# Side-chain changes in a minibinder for a Streptomyces thioesterase domain-containing protein

The target was a thioesterase domain-containing protein from Streptomyces.

Target sequence: MILSVDFSTSGRTQASFADFAPRLDPPAAAFWTTLPPTADDAVALDGYVDWWLTDVRESGRRVTAVLGYCAGAVFAAALAERIGAWQDTPALVLFDPELPNTVGLYKDFHAAGDSLASLLMPEELTEFHEAGRQIERRYADDLAAVGPELALIFTRAVGTAAERLELDDDIRDDLAGVFGSLVGYLAAASSIDPLPLWARGIAITSGPPSYPVGREIRFDVDHDDLLRINGVARALSELLSGDRTESTAGR

Starting binder sequence: MSEQVNKALRAMKAGDKEAVREAYLKGSDEEKEIILYFAEQLFGIAFPFNKDEQDELIKMLKS

Computed backbone of the complex, before any changes:
């Protein structure tokens, strides 16, 4: 089984492991992408890894690799280490590994506002973007302070759109909760130190890594496109085939 | 105005493209426009479509 970690939402511009998995040749026997907990799941920030591991252990499947994209690489490292407690440690493959940060969070906030553009008055959309810029000016790079503030602004904008469209409360709450789930995901990743494990991992990158990695395979592509590049999926297939061949030869 | 929009969004959350199409076809012109808008934007975690599946859904709605 291949286990993967990203924050896969259809409203983001970045490719996801949902785009990546179909590009594998041969196909993986099982390819699981984690789903981040929502508020209703009531998962503590230090419980995300254990929450995902419950299903992985119950599957009875051998995990051959753990993949992580961007901030998901933080969780991928922790998952690979923990899985090594009951089987041979799976391969750790990092795709543009990044520590949680506010730069991506602001980008996603403004993109989320733009996705609501047709459902808001022009002045409401302008106020949304300006409120995000004011938060950025006040809180610098403090993800713990910024995240909740941005989530409130997004929730209000969704509430306005949902009222106009007469959306049912459960649909409104699902749409509004999207940004809060991203904030929770990044906050949970911030509680893990992945750097010792990344230094021994394989990184597939679109640019120079900001952190030490064990081996790098570089592609000249946009960060947001990395997981939809056929050559990237082929590189993973070759890595996993090479690992099996080397393991067998080492007998 | 909202009945078919709410049905379509529930179907999108469930990954049920056929149910989205059924709600779309029953929708008023305004409801159709809104359903297509959401299909093109695919907000949030609740919508389990990748890019290829999103393109297929849009094609189904426009066919």
């Amino acid at each position: 089984m291949i286990l993967s970690v990203d924050f896969s939402t259809s409203g983001r511009t970045q490719a996801s492991f949902a785009d990546f998995a179909p590009r594998l040749d041969p196909p993986a026997a099982a390819f699981w992408t984690t789903l981040p907990p929502t508020a209703d799941d009531a998962v503590a920030l230090d419980g995300y890894v254990d929450w995902w591991l419950t299903d992985v252990r119950e599957s009875g499947r051998r995990v051959t690799a753990v993949l992580g994209y961007c901030a998901g690489a933080v969780f991928a490292a922790a998952l690979a280490e923990r899985i090594g407690a009951w089987q041979d440690t799976p391969a750790l493959v990092l795709f543009d590994p990044e520590l949680p940060n506010t730069v991506g969070l602001y980008k996603d906030f403004h993109a989320a506002g733009d996705s609501l553009a047709s459902l808001l008055m022009p002045e409401e959309l302008t106020e949304f973007h300006e409120a995000g810029r004011q938060i950025e000016r006040r809180y610098a790079d403090d993800l713990a302070a910024v995240g909740p503030e941005l989530a409130l602004i997004f929730t209000r904008a969704v509430g306005t759109a949902a009222e106009r469209l007469e959306l049912d409360d459960d649909i409104r709450d699902d749409l509004a909760g999207v940004f809060g789930s991203l904030v929770g995901y990044l906050a949970a990743a911030s509680s893990i130190d992945p750097l010792p494990l990344w230094a021994r991992g394989i990184a597939i990158t679109s640019g120079p890594p900001s952190y030490p990695v064990g081996r790098e395979i570089r592609f000249d592509v946009d960060h947001d496109d990395l997981l939809r590049i056929n050559g990237v999926a082929r590189a993973l297939s070759e890595l996993l085939s090479g690992d099996r061949t080397e393991s067998t030869a080492g007998r | 105005m909202s009945e078919q929009v709410n049905k379509a969004l529930r179907a999108m959350k469930a990954g049920d493209k056929e149910a989205v199409r059924e709600a779309y076809l029953k929708g008023s012109d305004e409801e159709k426009e809104i359903i297509l808008y959401f299909a093109e934007q695919l907000f949030g975690i609740a919508f389990p479509f990748n890019k290829d599946e999103q393109d297929e859904l849009i094609k189904m709605l426009k066919s």

All structures and changes in binding described here were computed, and none was measured.

## Glutamate in place of binder Ser2, lysine in place of Leu9, methionine in place of Lys13

These changes to helix 1 were predicted to be strongly deleterious. In the starting binder, Ser2 had hydrogen-bonded to the backbone of target Glu166, Leu9 had rested on target Leu167 and Ile171, and Lys13 had formed a salt bridge with target Asp174. The altered binder could not be placed with confidence. Putting an acid beside an acid, or a charge against hydrophobic residues, may have been responsible.

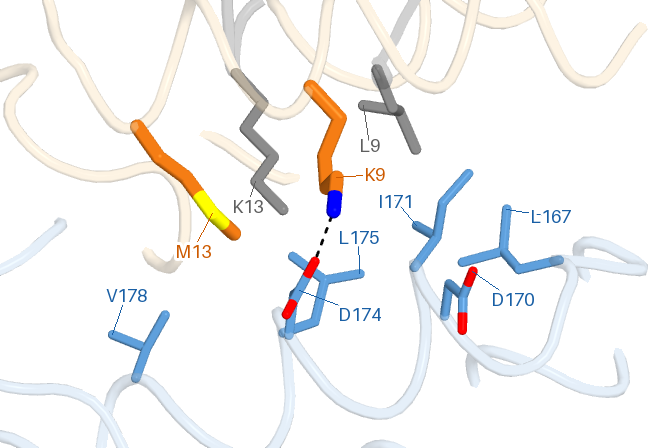
Lysine in place of Leu9 and methionine in place of Lys13 near target Leu167, Ile171 and Asp174, with old side chains gray, new ones orange and target residues blue. Here and below, any dashes link polar atoms that lie close in one sampled model; only those that persist from model to model count as bonds in the text.

## Aspartate in place of Asn6, isoleucine in place of Arg10

The calculation strongly disfavored this pair, again finding no reliable binding mode. Binder Asn6 had hydrogen-bonded to the backbone of target Glu166 and Asp168, while binder Arg10 had paired with target Asp168 and Asp170. Aspartate cannot donate hydrogen bonds as an amide does, and adding negative charge while removing positive charge probably suited this acidic surface poorly.

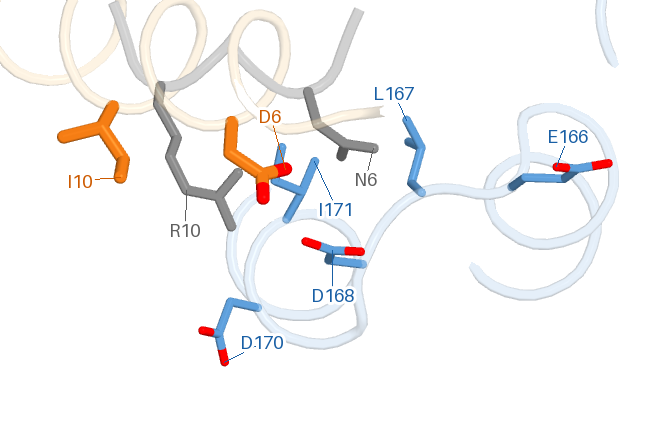
Aspartate in place of Asn6 and isoleucine in place of Arg10 near target Glu166, Asp168 and Asp170.

## Tyrosine in place of Arg10, asparagine in place of Ile45, leucine in place of Lys51

This design was predicted to boost binding. Binder Tyr10 gave up the salt bridges but hydrogen-bonded to target Asp168 and still lay against target Ile171. In the binder's loop, Ile45 had only grazed the target, whereas Asn45 made a backbone-to-backbone hydrogen bond with target Ser8. On helix 4, Leu51 kept the backbone bond to target Asp19 and added packing against that residue, Ala15 and Arg228. Any of these could have contributed, and all three changes were carried forward into the best design so far.

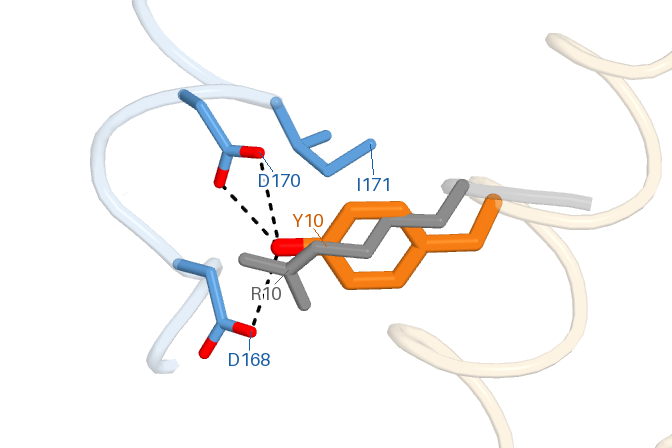
Tyrosine in place of Arg10 beside target Asp168, Asp170 and Ile171.

## Leucine in place of Phe43, tyrosine in place of Asp52

A large loss of binding was predicted relative to the new best design. The binder's loop residue Phe43 had reached target Ser10, Leu116 and Leu175, but the smaller leucine held no stable contact. Binder Asp52 had formed salt bridges with target Arg23 and Arg228, whereas tyrosine only brushed target Ala18. The binder shifted, plausibly because it had lost both a hydrophobic and a charged anchor.

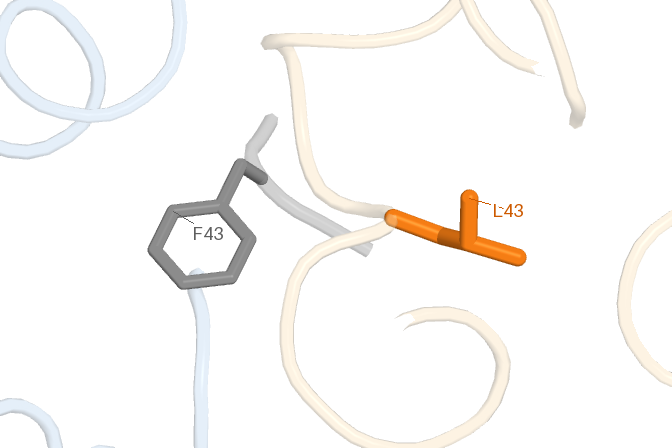
Leucine in place of Phe43, with the old binder superimposed on the new pose and no target residue near enough to draw.

## Glutamine in place of Phe49, arginine in place of Asn50

These loop changes were strongly disfavored by the calculation. Binder position 49 had no lasting target contact in either form. Binder Asn50, however, had hydrogen-bonded to the backbone of target Ala18 and lain against Ala18 and Asp19, and arginine did neither. Binder Tyr37 and Asn45 also lost hydrogen bonds. A short amide may fit this site better, although Phe49 might have supported the loop itself.

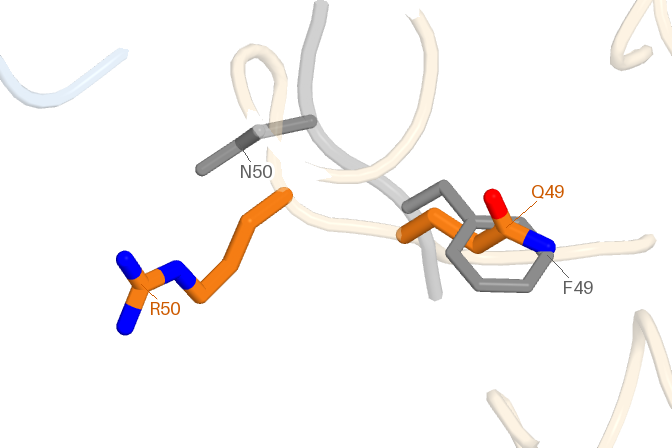
Glutamine in place of Phe49 and arginine in place of Asn50, with the old binder superimposed on the new pose and no target residue within drawing range.

## Tyrosine in place of Ser2, alanine in place of Val5

Together, these changes near the start of helix 1 were predicted to diminish binding. Binder Tyr2 extended serine's contact with target Glu166 to Leu165, but Ala5 lost valine's slight touch on target Leu167. Farther away, binder Tyr37 lost its hydrogen bond to the backbone of target Ser118. The local contacts did not clearly explain the result.

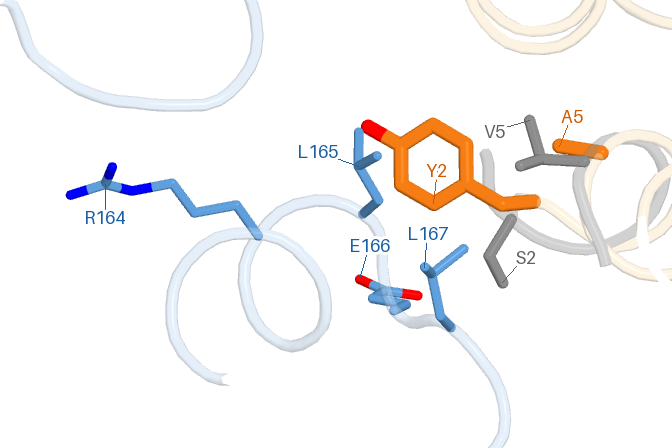
Tyrosine in place of Ser2 and alanine in place of Val5 near target Leu165, Glu166 and Leu167.

## Leucine in place of Val5, serine in place of Phe49, phenylalanine in place of Asp52

The predicted effect was strongly deleterious. Binder Leu5 gained packing against target Leu165 and Leu167, while Ser49 only skimmed target Leu35. Binder Phe52 traded the arginine salt bridges for contact with target Ala18 and Thr33. The binder shifted, pulling its Phe43 away from target Ser10 and Leu116. As with tyrosine at position 52, the added hydrophobic surface apparently could not make up for the missing charge.

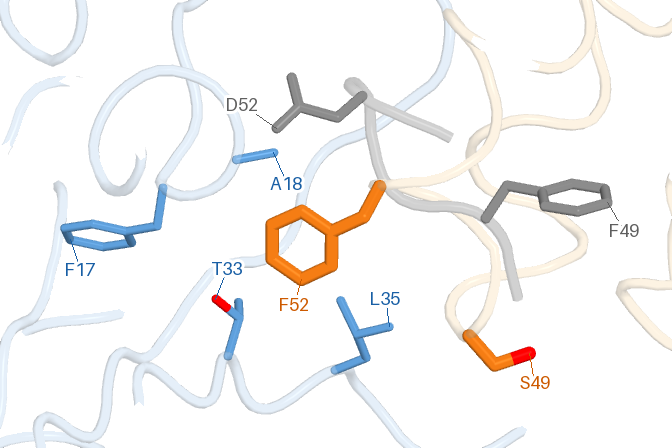
Phenylalanine in place of Asp52 and serine in place of Phe49 near target Ala18, Thr33 and Leu35, with the old binder superimposed on the new pose.

## Tyrosine in place of Phe38, tryptophan in place of Asn50

The calculation strongly disfavored this design and placed it differently on the target. Phe38, on binder helix 3, had contacted target Leu119, Leu165 and Leu175, of which tyrosine kept only Leu175. Binder Trp50 left target Ala18 and Asp19 for Thr33 and Leu35. A hydroxyl among leucines, or a bulky ring where a small amide had fitted, could have displaced the binder.

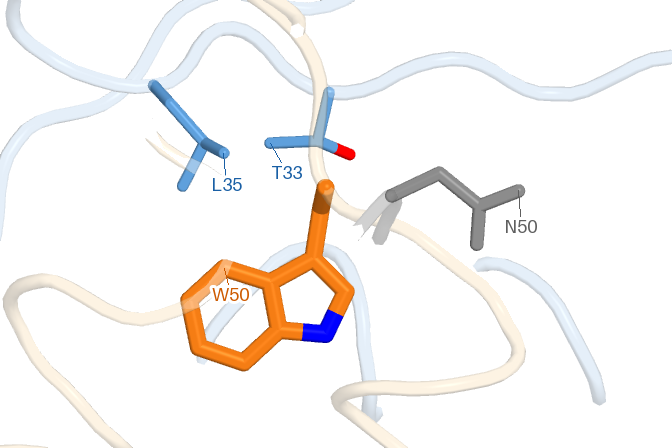
Tryptophan in place of Asn50 beside target Thr33 and Leu35, with the old binder superimposed on the new pose.

## Alanine in place of Gln41, proline in place of Ala46

Binding was predicted to diminish. Gln41 on binder helix 3 had leaned on target Ser115, which alanine no longer reached. In the loop, Pro46 settled against target Val178, which alanine had only grazed, but binder Tyr37 lost its hydrogen bonds to the backbone of target Ala117 and Ser118. Either the shorter side chain or proline's rigid backbone may have unsettled this region.

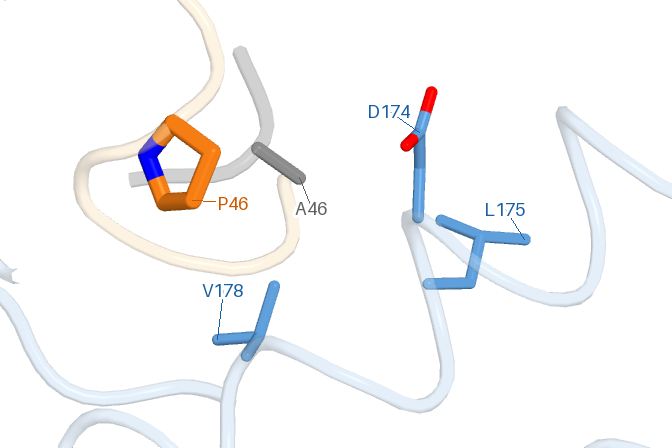
Proline in place of Ala46 near target Asp174, Leu175 and Val178.

## Lysine in place of Tyr10, methionine in place of Leu42, valine in place of Leu51

This combination was predicted to be deleterious. Binder Lys10 replaced tyrosine's hydrogen bond to target Asp168 with a salt bridge, and Met42, like leucine, only skirted the target loop around Ser10. Binder Val51 held on to target Asp19 but lost Ala15 and Arg228, suggesting that it was too short. The backbone bond between binder Asn45 and target Ser8 also disappeared.

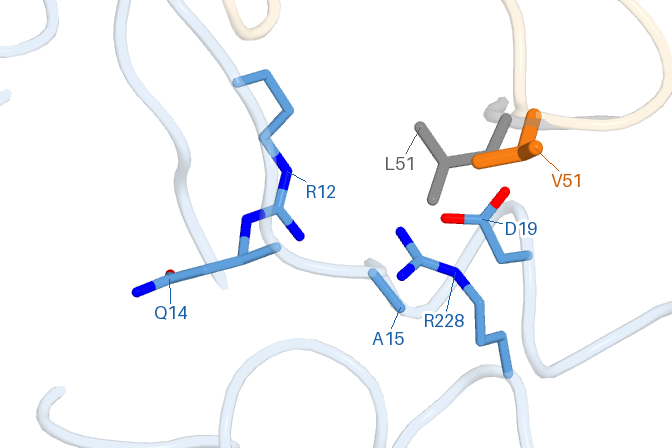
Valine in place of Leu51 near target Ala15, Asp19 and Arg228.

## Histidine in place of Asn6, leucine in place of Asn45

The pair was disfavored by the calculation. Binder His6 preserved asparagine's hydrogen bonds to the target backbone and added one to target Asp168. Binder Leu45, however, abandoned target Ser8 for Leu175, and binder Leu9 and Phe38 lost contact with target Leu167 and Leu119, respectively. The loop change seemed the likelier cause, though it was not tested alone.

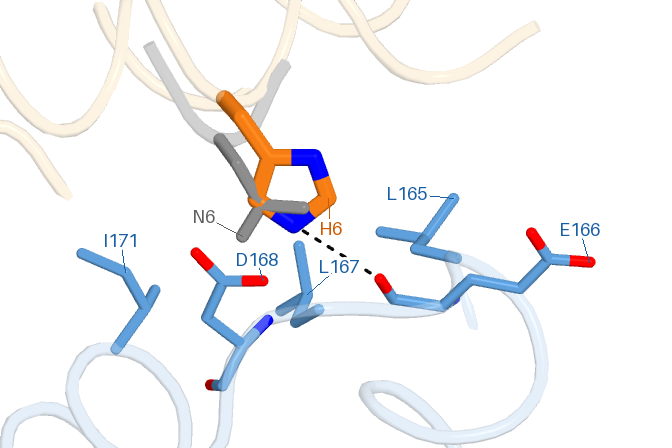
Histidine in place of Asn6 beside target Glu166, Leu167 and Asp168.

## Arginine in place of Asn6, valine in place of Leu9

These helix 1 changes were predicted to diminish binding sharply. Binder Arg6 bonded to the backbone of target Leu165 instead of Glu166 and Asp168, and the shorter Val9 kept target Leu167 but lost Ile171. The binder shifted, breaking its Tyr37 hydrogen bonds to target Ser115 and Ala117. Fit seemed to matter more here than simply offering positive charge to an acidic surface.

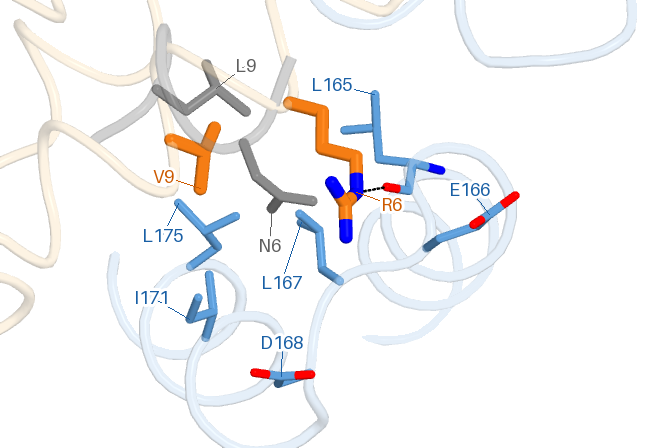
Arginine in place of Asn6 and valine in place of Leu9 near target Leu165, Leu167, Asp168 and Ile171.

## Histidine in place of Tyr24, leucine in place of Ala46

These changes were predicted to be beneficial. Position 24, on binder helix 2, made no sustained target contact before or after. Binder Leu46 packed against target Asp174, Leu175 and Val178, which alanine had scarcely reached. Binder Asn45 also gained contact with target Leu35, while binder Phe47 left target Leu175. Filling space at position 46 was the likelier benefit, although an indirect effect of histidine could not be excluded. Both changes entered the best design so far, on which subsequent designs were built.

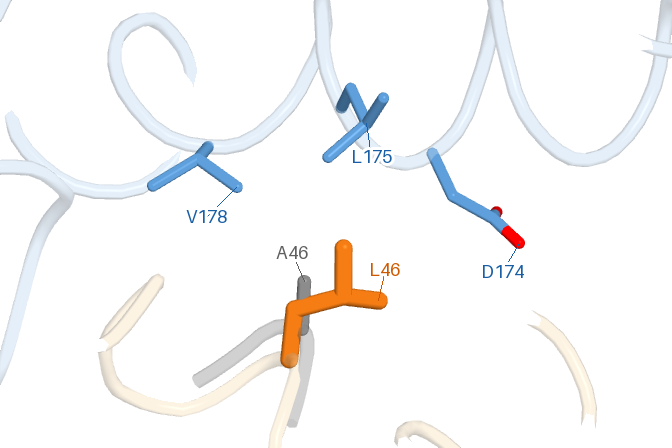
Leucine in place of Ala46 beside target Asp174, Leu175 and Val178.

## Isoleucine in place of Tyr10, methionine in place of Leu42, leucine in place of Phe43

The calculation disfavored this set. Binder Ile10 still touched target Ile171 but, lacking a polar group, lost the hydrogen bond to target Asp168. Binder Met42 remained peripheral, and Leu43 retained target Leu175 while losing Ser10 and Leu116. Binder Phe38 also lost target Leu175. The smaller side chains probably covered the surface less fully than the rings had.

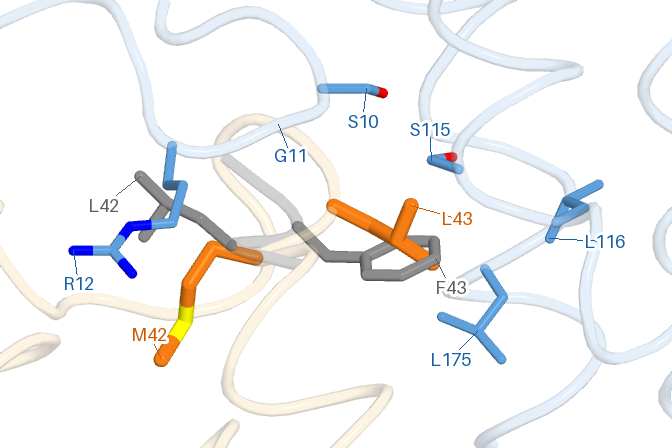
Leucine in place of Phe43 and methionine in place of Leu42 near target Ser10, Leu116 and Leu175.

## Serine in place of Gln41, lysine in place of Asn50, arginine in place of Leu51

A strongly deleterious effect was predicted. None of the new residues kept a stable target contact, so the binder lost its hold on target Ser115 at position 41 and on Ala15, Ala18 and Asp19 at positions 50 and 51. The salt bridge from binder Asp52 to target Arg23 also broke. Added positive charge near target Arg23 and Arg228 may have repelled this end of the binder.

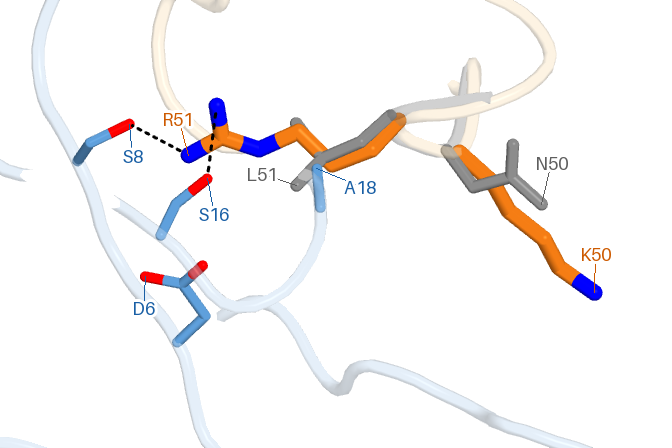
Arginine in place of Leu51 and lysine in place of Asn50 near target Asp6, Ser8, Ser16 and Ala18, with the old binder superimposed on the new pose.

## Arginine in place of Tyr10, methionine in place of Lys13, phenylalanine in place of Leu51

This design was predicted to be roughly neutral and was not retained. Binder Arg10 restored salt bridges to target Asp168 and Asp170, while Met13 exchanged the salt bridge to target Asp174 for packing on Ile171 and Leu175. Binder Phe51 kept leucine's contacts and added target Arg12 and Gln14. Gains and losses may have canceled, but the result suggested that methionine alone had not caused the first design's large predicted loss.

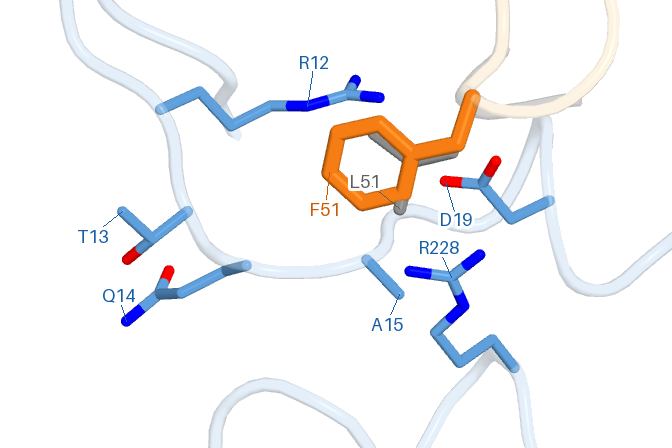
Phenylalanine in place of Leu51 near target Arg12, Gln14, Ala15, Asp19 and Arg228.

## Methionine in place of Ile34, phenylalanine in place of Asn45

These changes were predicted to diminish binding. Met34 on binder helix 3 kept target Leu165 and added Leu119. Binder Phe45 retained the backbone-to-backbone bond with target Ser8 and reached target Phe7, Val178 and Ser181, but lost asparagine's additional hydrogen bond to Ser8 and its contact with target Leu35. Binder Phe38 lost target Leu175. The new packing seemingly did not repay these losses.

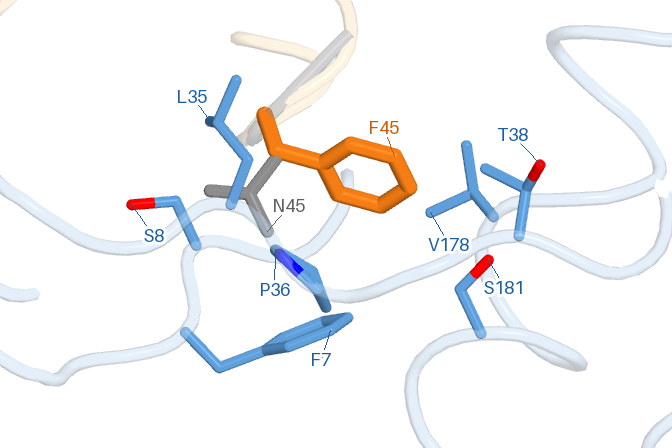
Phenylalanine in place of Asn45 near target Phe7, Ser8, Leu35, Val178 and Ser181.

## What the predictions favored against this target

The best design overall carried tyrosine in place of Arg10, histidine in place of Tyr24, asparagine in place of Ile45, leucine in place of Ala46 and leucine in place of Lys51. The calculation strongly favored it over the starting binder and modelled its interface with confidence.

Final binder sequence: MSEQVNKALYAMKAGDKEAVREAHLKGSDEEKEIILYFAEQLFGNLFPFNLDEQDELIKMLKS

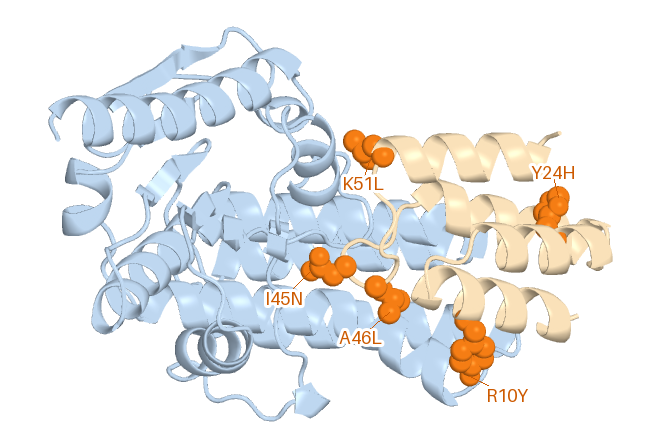
The whole final complex, with the target pale blue, the binder pale orange and side chains that differ from the start shown as orange spheres.

Because changes were always combined, preferences at single positions remained inferences. Along binder helix 1, the predictions favored a compact hydrogen-bond donor at position 6, leucine at 9 against target Leu167 and Ile171, and a residue at 10 that could both bond to target Asp168 and cover Ile171, such as tyrosine or perhaps arginine. Position 13 appeared more tolerant.

At the center, they favored aromatic binder residues at 38 and 43 against the target's leucines, leucine at 46 against target Leu175 and Val178, and Tyr37 and Gln41 alongside the target helix bearing Ser115. Beyond this, they favored asparagines at binder positions 45 and 50 for bonding to the backbone of target Ser8 and Ala18, a sizable hydrophobic residue at 51, and aspartate at 52 opposite target Arg23.

The calculation disfavored designs that added acids to helix 1, shortened the side chains at 9, 41 or 43, put long basic or bulky residues at 50, or removed the charge at 52. Extra hydrophobic contact was generally not predicted to help when it came at the cost of hydrogen bonds to the target's backbone.